Client: How does a small helical binder hold a surface where exposed hydrophobic loops lie among charges of both signs? My target is an RES domain-containing protein from Bacteroidota.

Target sequence: MEVFRIVHNKWSNQLTASGLPARWNSAGIFMIYTASSISLACLENIVHMGSLDLVKPFVTMVISIPDDIKIKELTVKSLPDGWSQTGEIAYLKCRSFGDKWAENAETAILKVPSAIVPFESNYLINPSHPDFYKISIVNEEQFSFDQRI

Starting minibinder: QPKRLVDLDDPEDLYEAFEALKNGEPVLSELDVRVLAKLLRAQGVDLDDRDAAVDRLEDMFDRQGQ

Folding the sequences together gives this model.
Amino acid sequence: MEVFRIVHNKWSNQLTASGLPARWNSAGIFMIYTASSISLACLENIVHMGSLDLVKPFVTMVISIPDDIKIKELTVKSLPDGWSQTGEIAYLKCRSFGDKWAENAETAILKVPSAIVPFESNYLINPSHPDFYKISIVNEEQFSFDQRI
Amino acid sequence: QPKRLVDLDDPEDLYEAFEALKNGEPVLSELDVRVLAKLLRAQGVDLDDRDAAVDRLEDMFDRQGQ
């Protein structure tokens, strides 16, 4: 299967995590965030970044996940109420699942619902998992956000 | 009185939070700030070198993306 990540051109051909905290990870827990579609990746970047950051050059990474890679899934039904909201309380709820999954190296991939479009999914990649080497960037294309954004 | 909300999307505000903790001043999100300081030191960054630390933080924010 293929998943997608839009990043600054500086990080072209690099499947790496920053260690900054995010919805599913505390500071110092490494995860690579991908989306089920290019449009979802685009929308999530728009929501996360300010308009000045969107004028920088980007690439769309196409990332291949082999069919034999185990994927753990969290469903909306399995998550506590308010998980998709913004703010520290919602992030603490999500991080309790993501940090444990990553630290225990349960699977290379955690499939989670998108907080932006809950019927769509994000695929979180643990770069420290033994199966990480099987996951690869198979294509990259220049990406620019529409100037009307 | 708490003085700082740490903006984890702003390299300079995060660096100032490192200095505040060093000086014993109260910082919101203190646990995350301490972990990020340890992460930078583990990467070989001298936190007393403001320009080097801020440059590394900018790279981390650019990498974060989503």

Consultant: It has to cover nonpolar surface without crowding it or stranding a charge. All structures and outcomes here are computed, with no experimental measurement behind them.

Client: Taking the best design so far as the template at each step, would Asp9→Ala, in a binder loop, make a stronger or weaker candidate?

Consultant: Neither; it is predicted to be about equivalent. Neither side chain keeps a steady hold on the target, which probably explains why. The template stays.

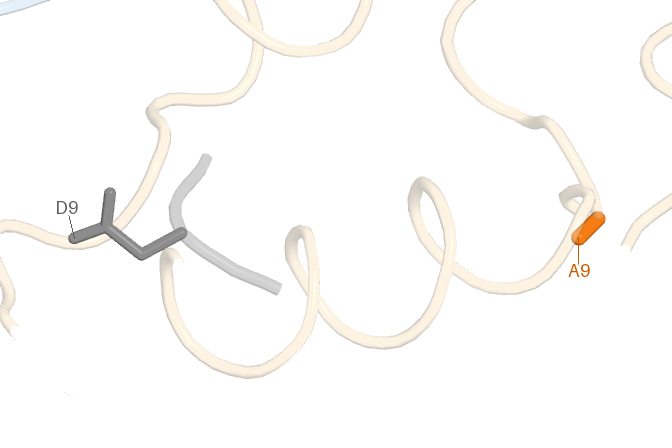
Asp9→Ala, with the old binder overlaid on the new pose, the old side chain gray and the new orange; target residues, otherwise blue, are too distant to appear. Dashes in these pictures mark polar contacts in a single prediction; the text follows the consensus of the predictions, so the two can differ.

Client: Do Asp9→Ser and, in helix 3, Asp62→Asn improve complementarity?

Consultant: No, predicted binding worsens. Asp62 rests against target His8 and forms salt bridges with Lys10 and Lys56, while the variant has no reliable pose. Losing that charge is a plausible cause, but the swaps are not separated.

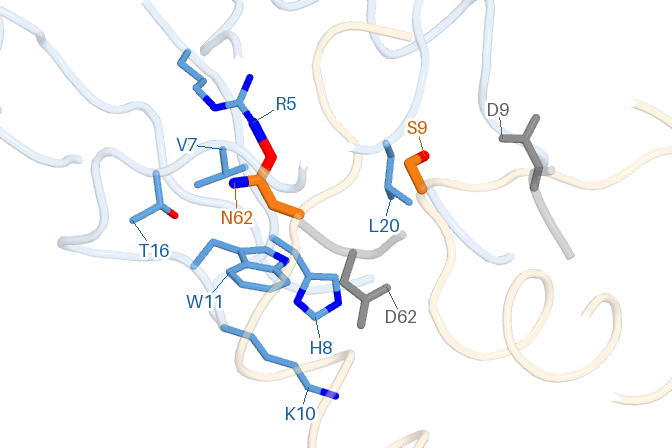
Asp62→Asn and Asp9→Ser, with target residues including His8, Lys10 and Trp11.

Client: Would Asp32→Tyr, in helix 2, strengthen the grip?

Consultant: No, the modelled grip is far weaker. Aspartate sits against target Ala27, where an aromatic ring may not fit, though the variant's placement is too uncertain to tell.

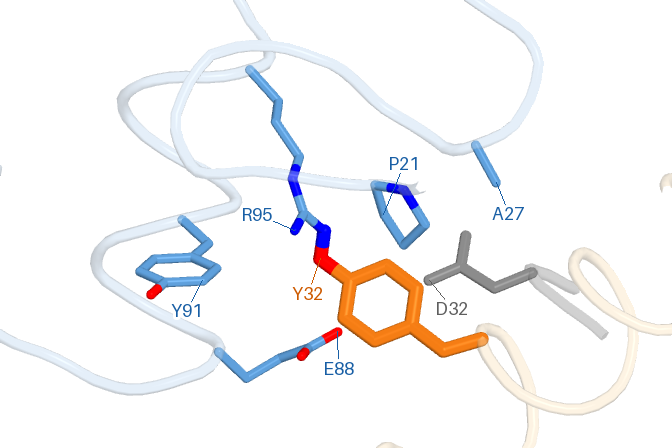
Asp32→Tyr, with target Pro21, Ala27, Glu88, Tyr91 and Arg95.

Client: How would you classify Leu36→Phe in helix 2 together with Phe61→Val in helix 3?

Consultant: Detrimental to predicted affinity. Leu36 nestles among target Leu20, Pro21 and Ala27, and Phe61 also meets Leu20. Either change of shape could spoil that fit, and no dependable pose shows which.

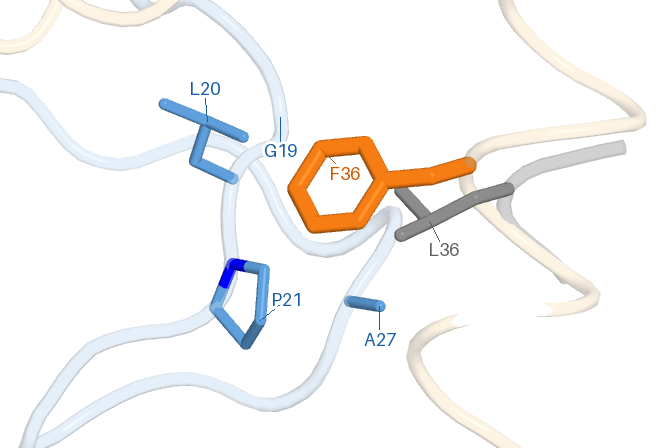
Leu36→Phe, with target Gly19, Leu20, Pro21 and Ala27.

Client: Does Asp32→Arg improve recognition?

Consultant: No, computed recognition worsens. A long cation replaces the short acid beside target Ala27. Repulsion from the target's nearby Arg95 is possible, but the new contacts cannot be read with confidence.

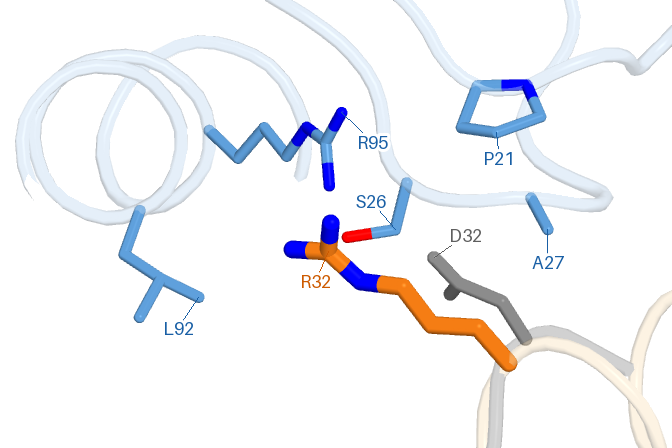
Asp32→Arg overlaid on the earlier pose, with target Pro21, Ala27 and Arg95.

Client: How does Leu36→Phe alone change binding?

Consultant: It erodes predicted binding, so this swap is harmful even without Val61. The pose is again uncertain, but I infer that target Leu20, Pro21 and Ala27 accommodate leucine better than a rigid ring. The starting design remains the template.

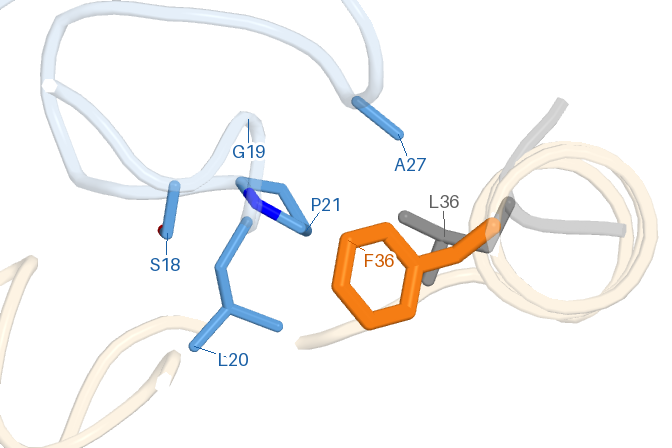
Leu36→Phe, with target Ser18, Gly19, Leu20, Pro21 and Ala27.

Client: Would Arg63→Gln, in helix 3, make a stronger or weaker candidate?

Consultant: Stronger, the predictions suggest. Like arginine, glutamine lies against target Trp11, Ala17 and Ser18, hydrogen-bonds to Ala17's backbone, and bonds through its own backbone to Arg5. It also turns a simple contact with target Thr16 into a hydrogen bond, so the shorter amide may suit this niche better. Although binder Asp62 loses its bridge to target Lys10, Gln63 joins the template.

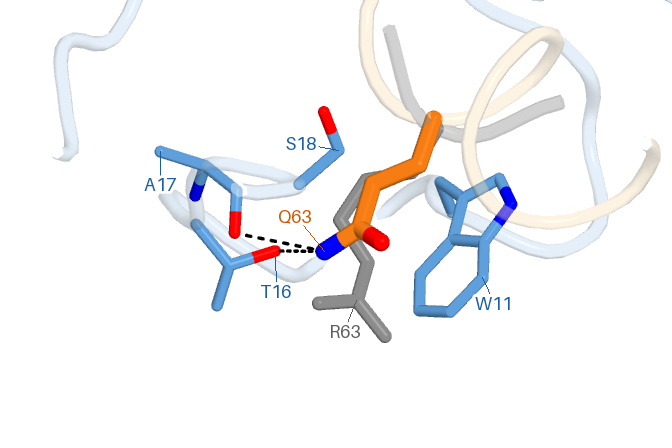
Arg63→Gln, with target Trp11, Thr16, Ala17 and Ser18.

Client: Does Asp32→Leu improve complementarity?

Consultant: No, modelled binding worsens. In this template, Asp32 touches target Pro21 and Ala27, hydrogen-bonds to Ala27's backbone and pairs with Arg95. Leucine keeps only the Pro21 contact. Its branching resembles aspartate's, so the missing carboxylate is the likely cost.

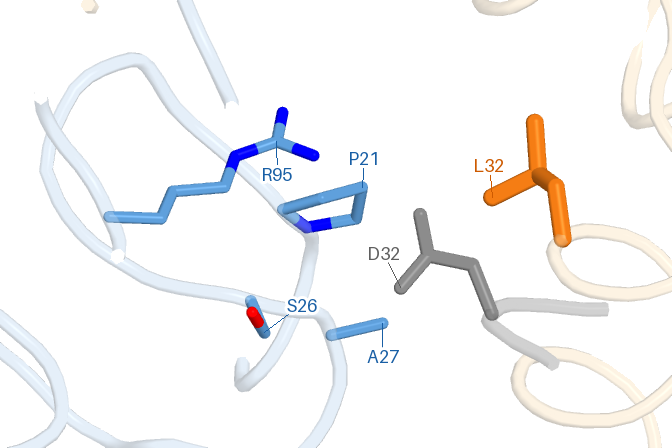
Asp32→Leu, with target Pro21, Ser26, Ala27 and Arg95.

Client: Would Phe61→Arg strengthen the grip?

Consultant: Yes, it is predicted to. Phenylalanine leans on target Leu20 and His48, whereas arginine forms a salt bridge with target Asp53. That pairing apparently outweighs both the lost packing and the nearby positive charge of target Lys56. Arg61 is carried forward.

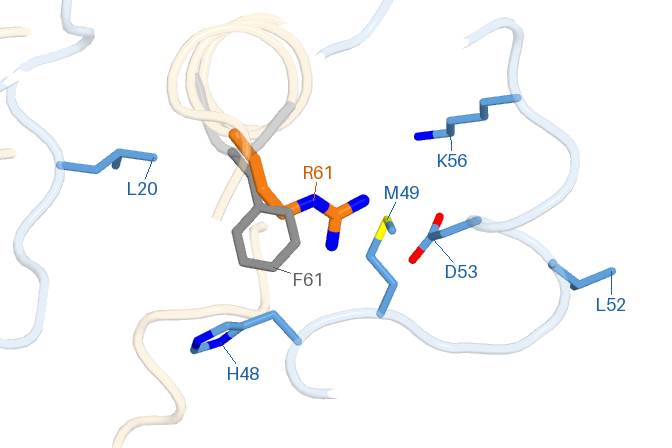
Phe61→Arg, with target Leu20, His48, Asp53 and Lys56.

Client: Is pairing Leu8→Phe, in a loop, with Leu14→Ile, in helix 1, enhancing, neutral or detrimental?

Consultant: Enhancing, by prediction. Phe8 keeps leucine's contact with target Pro21, perhaps offering the proline ring a broader face. Ile14 just grazes target Leu20, where Leu14 has no lasting contact. Neither can take sole credit, and both enter the template.

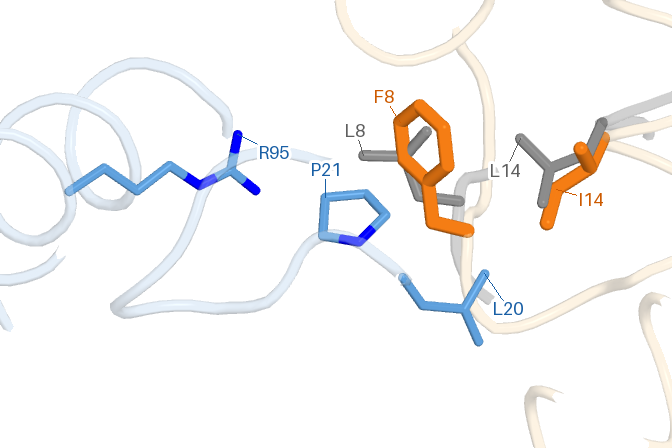
Leu8→Phe and Leu14→Ile, with target Leu20, Pro21 and Arg95.

Client: Do Asp32→Ile and, in helix 3, Arg56→Glu improve recognition?

Consultant: No, predicted recognition worsens greatly. Ile32 touches only target Pro21, giving up the Ala27 hydrogen bond and Arg95 salt bridge. Glu56 loses arginine's faint contact with target Trp11. The earlier swaps make position 32 the likelier cause, though Glu56 may contribute.

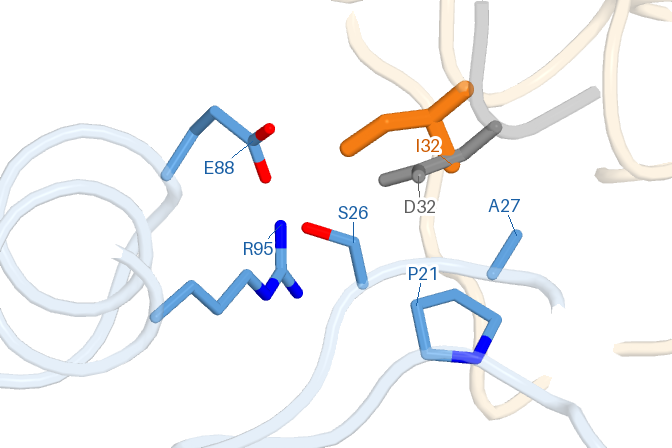
Asp32→Ile, with target Pro21, Ala27, Glu88 and Arg95.

Client: What does Asp9→Phe do to binding?

Consultant: It sharply erodes computed binding. In the current template, Asp9 hydrogen-bonds to target His48. Phenylalanine settles instead on target Leu20 and Pro21, and binder Phe8 loses its Pro21 contact. The lost bond and competition between the rings may both matter. The harmless alanine swap belongs to a template without that bond.

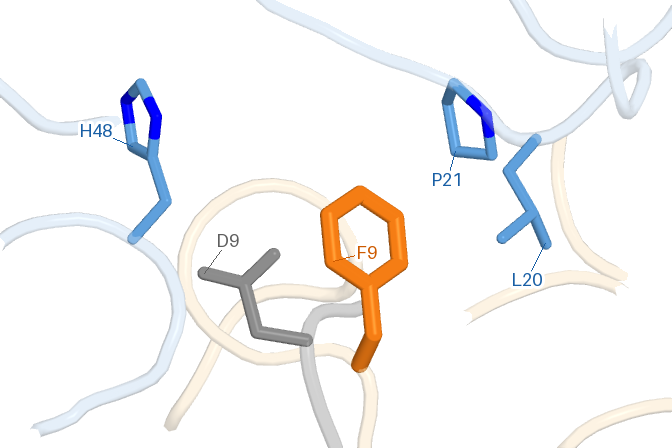
Asp9→Phe, with target Leu20, Pro21 and His48.

Client: Would Asp9→Val with Asp59→Leu, in helix 3, make a stronger or weaker candidate?

Consultant: Much weaker, according to the predictions. Val9 loses touch with target His48, and Leu59 stays on target Trp11 but cannot form aspartate's salt bridge with Lys10. New polar contacts elsewhere apparently fail to compensate. This step alone cannot divide the blame.

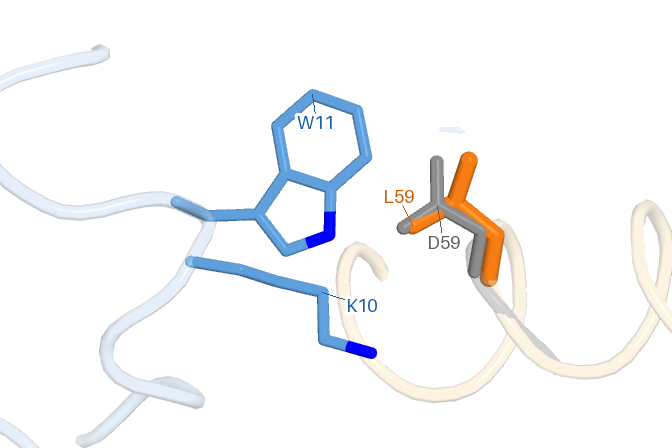
Asp59→Leu, with target Lys10 and Trp11.

Client: Does Val35→Tyr, in helix 2, improve complementarity?

Consultant: No, expected binding is far worse. Valine touches target Ala27. Tyrosine reaches Gly28 as well, but binder Leu39 comes away from target Gly19. The ring may prop the helix off these loops, though the contacts do not fully explain so large a loss.

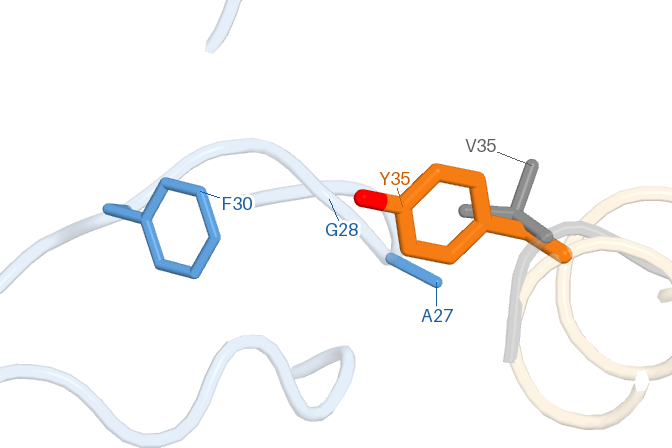
Val35→Tyr, with target Ala27, Gly28 and Phe30.

Client: Would Asp59→Leu alone strengthen the grip?

Consultant: No, it weakens the predicted grip. Leucine lies against target Lys10 and Trp11 and keeps the backbone hydrogen bond to Trp11, but the charge pair is gone. Binder Asp62 picks up Lys10, seemingly without making up the difference. The loss is smaller than with Val9 included, suggesting that valine carries its own cost.

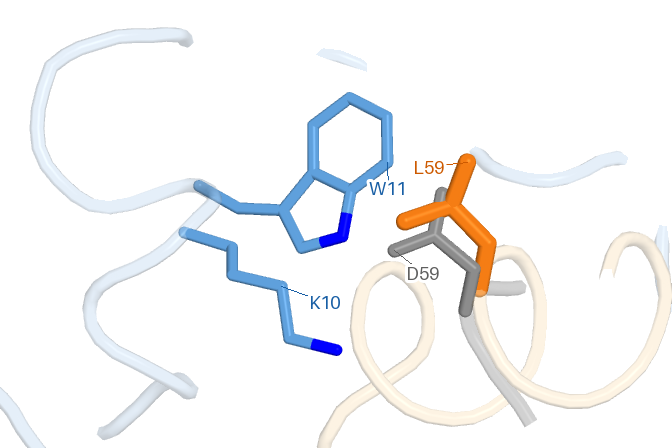
Asp59→Leu, with target Lys10 and Trp11.

Client: How would you classify Arg61→Leu?

Consultant: Detrimental to computed affinity. Leucine trades the salt bridge with target Asp53 for contact with Leu20. Binder Asp9 also loses its bond to target His48, and binder Leu36 slips from Pro21 and Ala27. As with phenylalanine, nonpolar contact here seems worth less than the charge pair, so Arg61 stays.

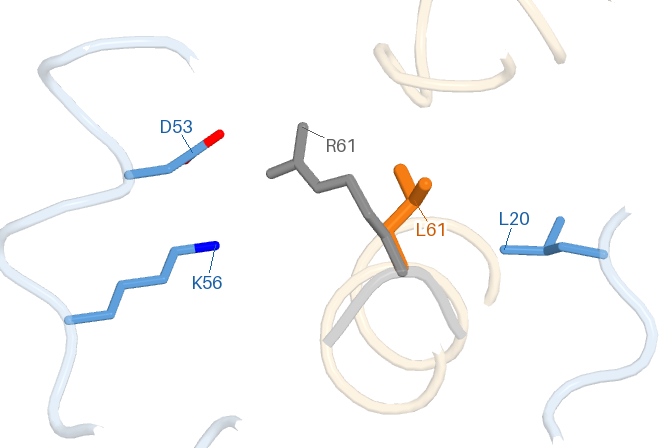
Arg61→Leu, with target Leu20, Asp53 and Lys56.

Client: Which design ranks best overall?

Consultant: The template carrying Leu8→Phe, Leu14→Ile, Phe61→Arg and Arg63→Gln. It is predicted to bind far better than the start, with a confidently modelled interface.

Final sequence: QPKRLVDFDDPEDIYEAFEALKNGEPVLSELDVRVLAKLLRAQGVDLDDRDAAVDRLEDMRDQQGQ

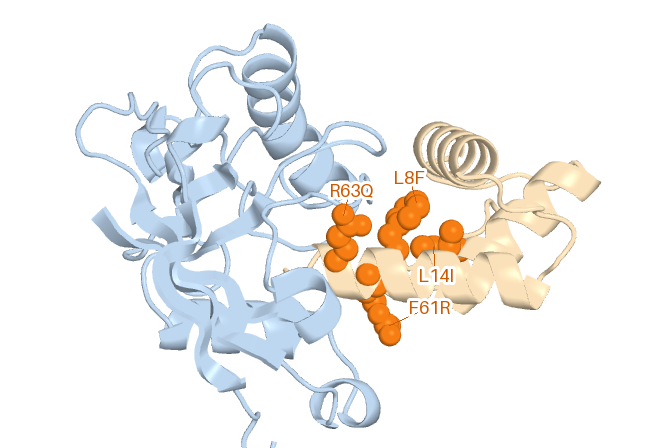
The whole final complex, with the target pale blue, the binder pale orange and side chains that differ from the start as orange spheres.

Client: So what does this target want from a binder?

Consultant: The predictions favor modest aliphatic side chains over the target's nonpolar loops: Val35 against Ala27, and Leu36 against Leu20, Pro21 and Ala27. Phe8 and Ile14 are favored as a pair beside that patch.

Around it, they favor matched polar partners. Binder Asp32 meets target Arg95 and the Ala27 backbone, Asp59 meets Lys10, Arg61 meets Asp53, and Asp9 meets His48. The binder's Gln63 offers a neutral amide to target Thr16 and Ala17. Binder Asp62, facing Lys56, is probably worth keeping too, though its effect is not isolated.

They argue against aromatic rings at binder positions 9, 32, 35 and 36, a positive charge at 32, and trading a well-partnered charge for extra hydrophobic contact.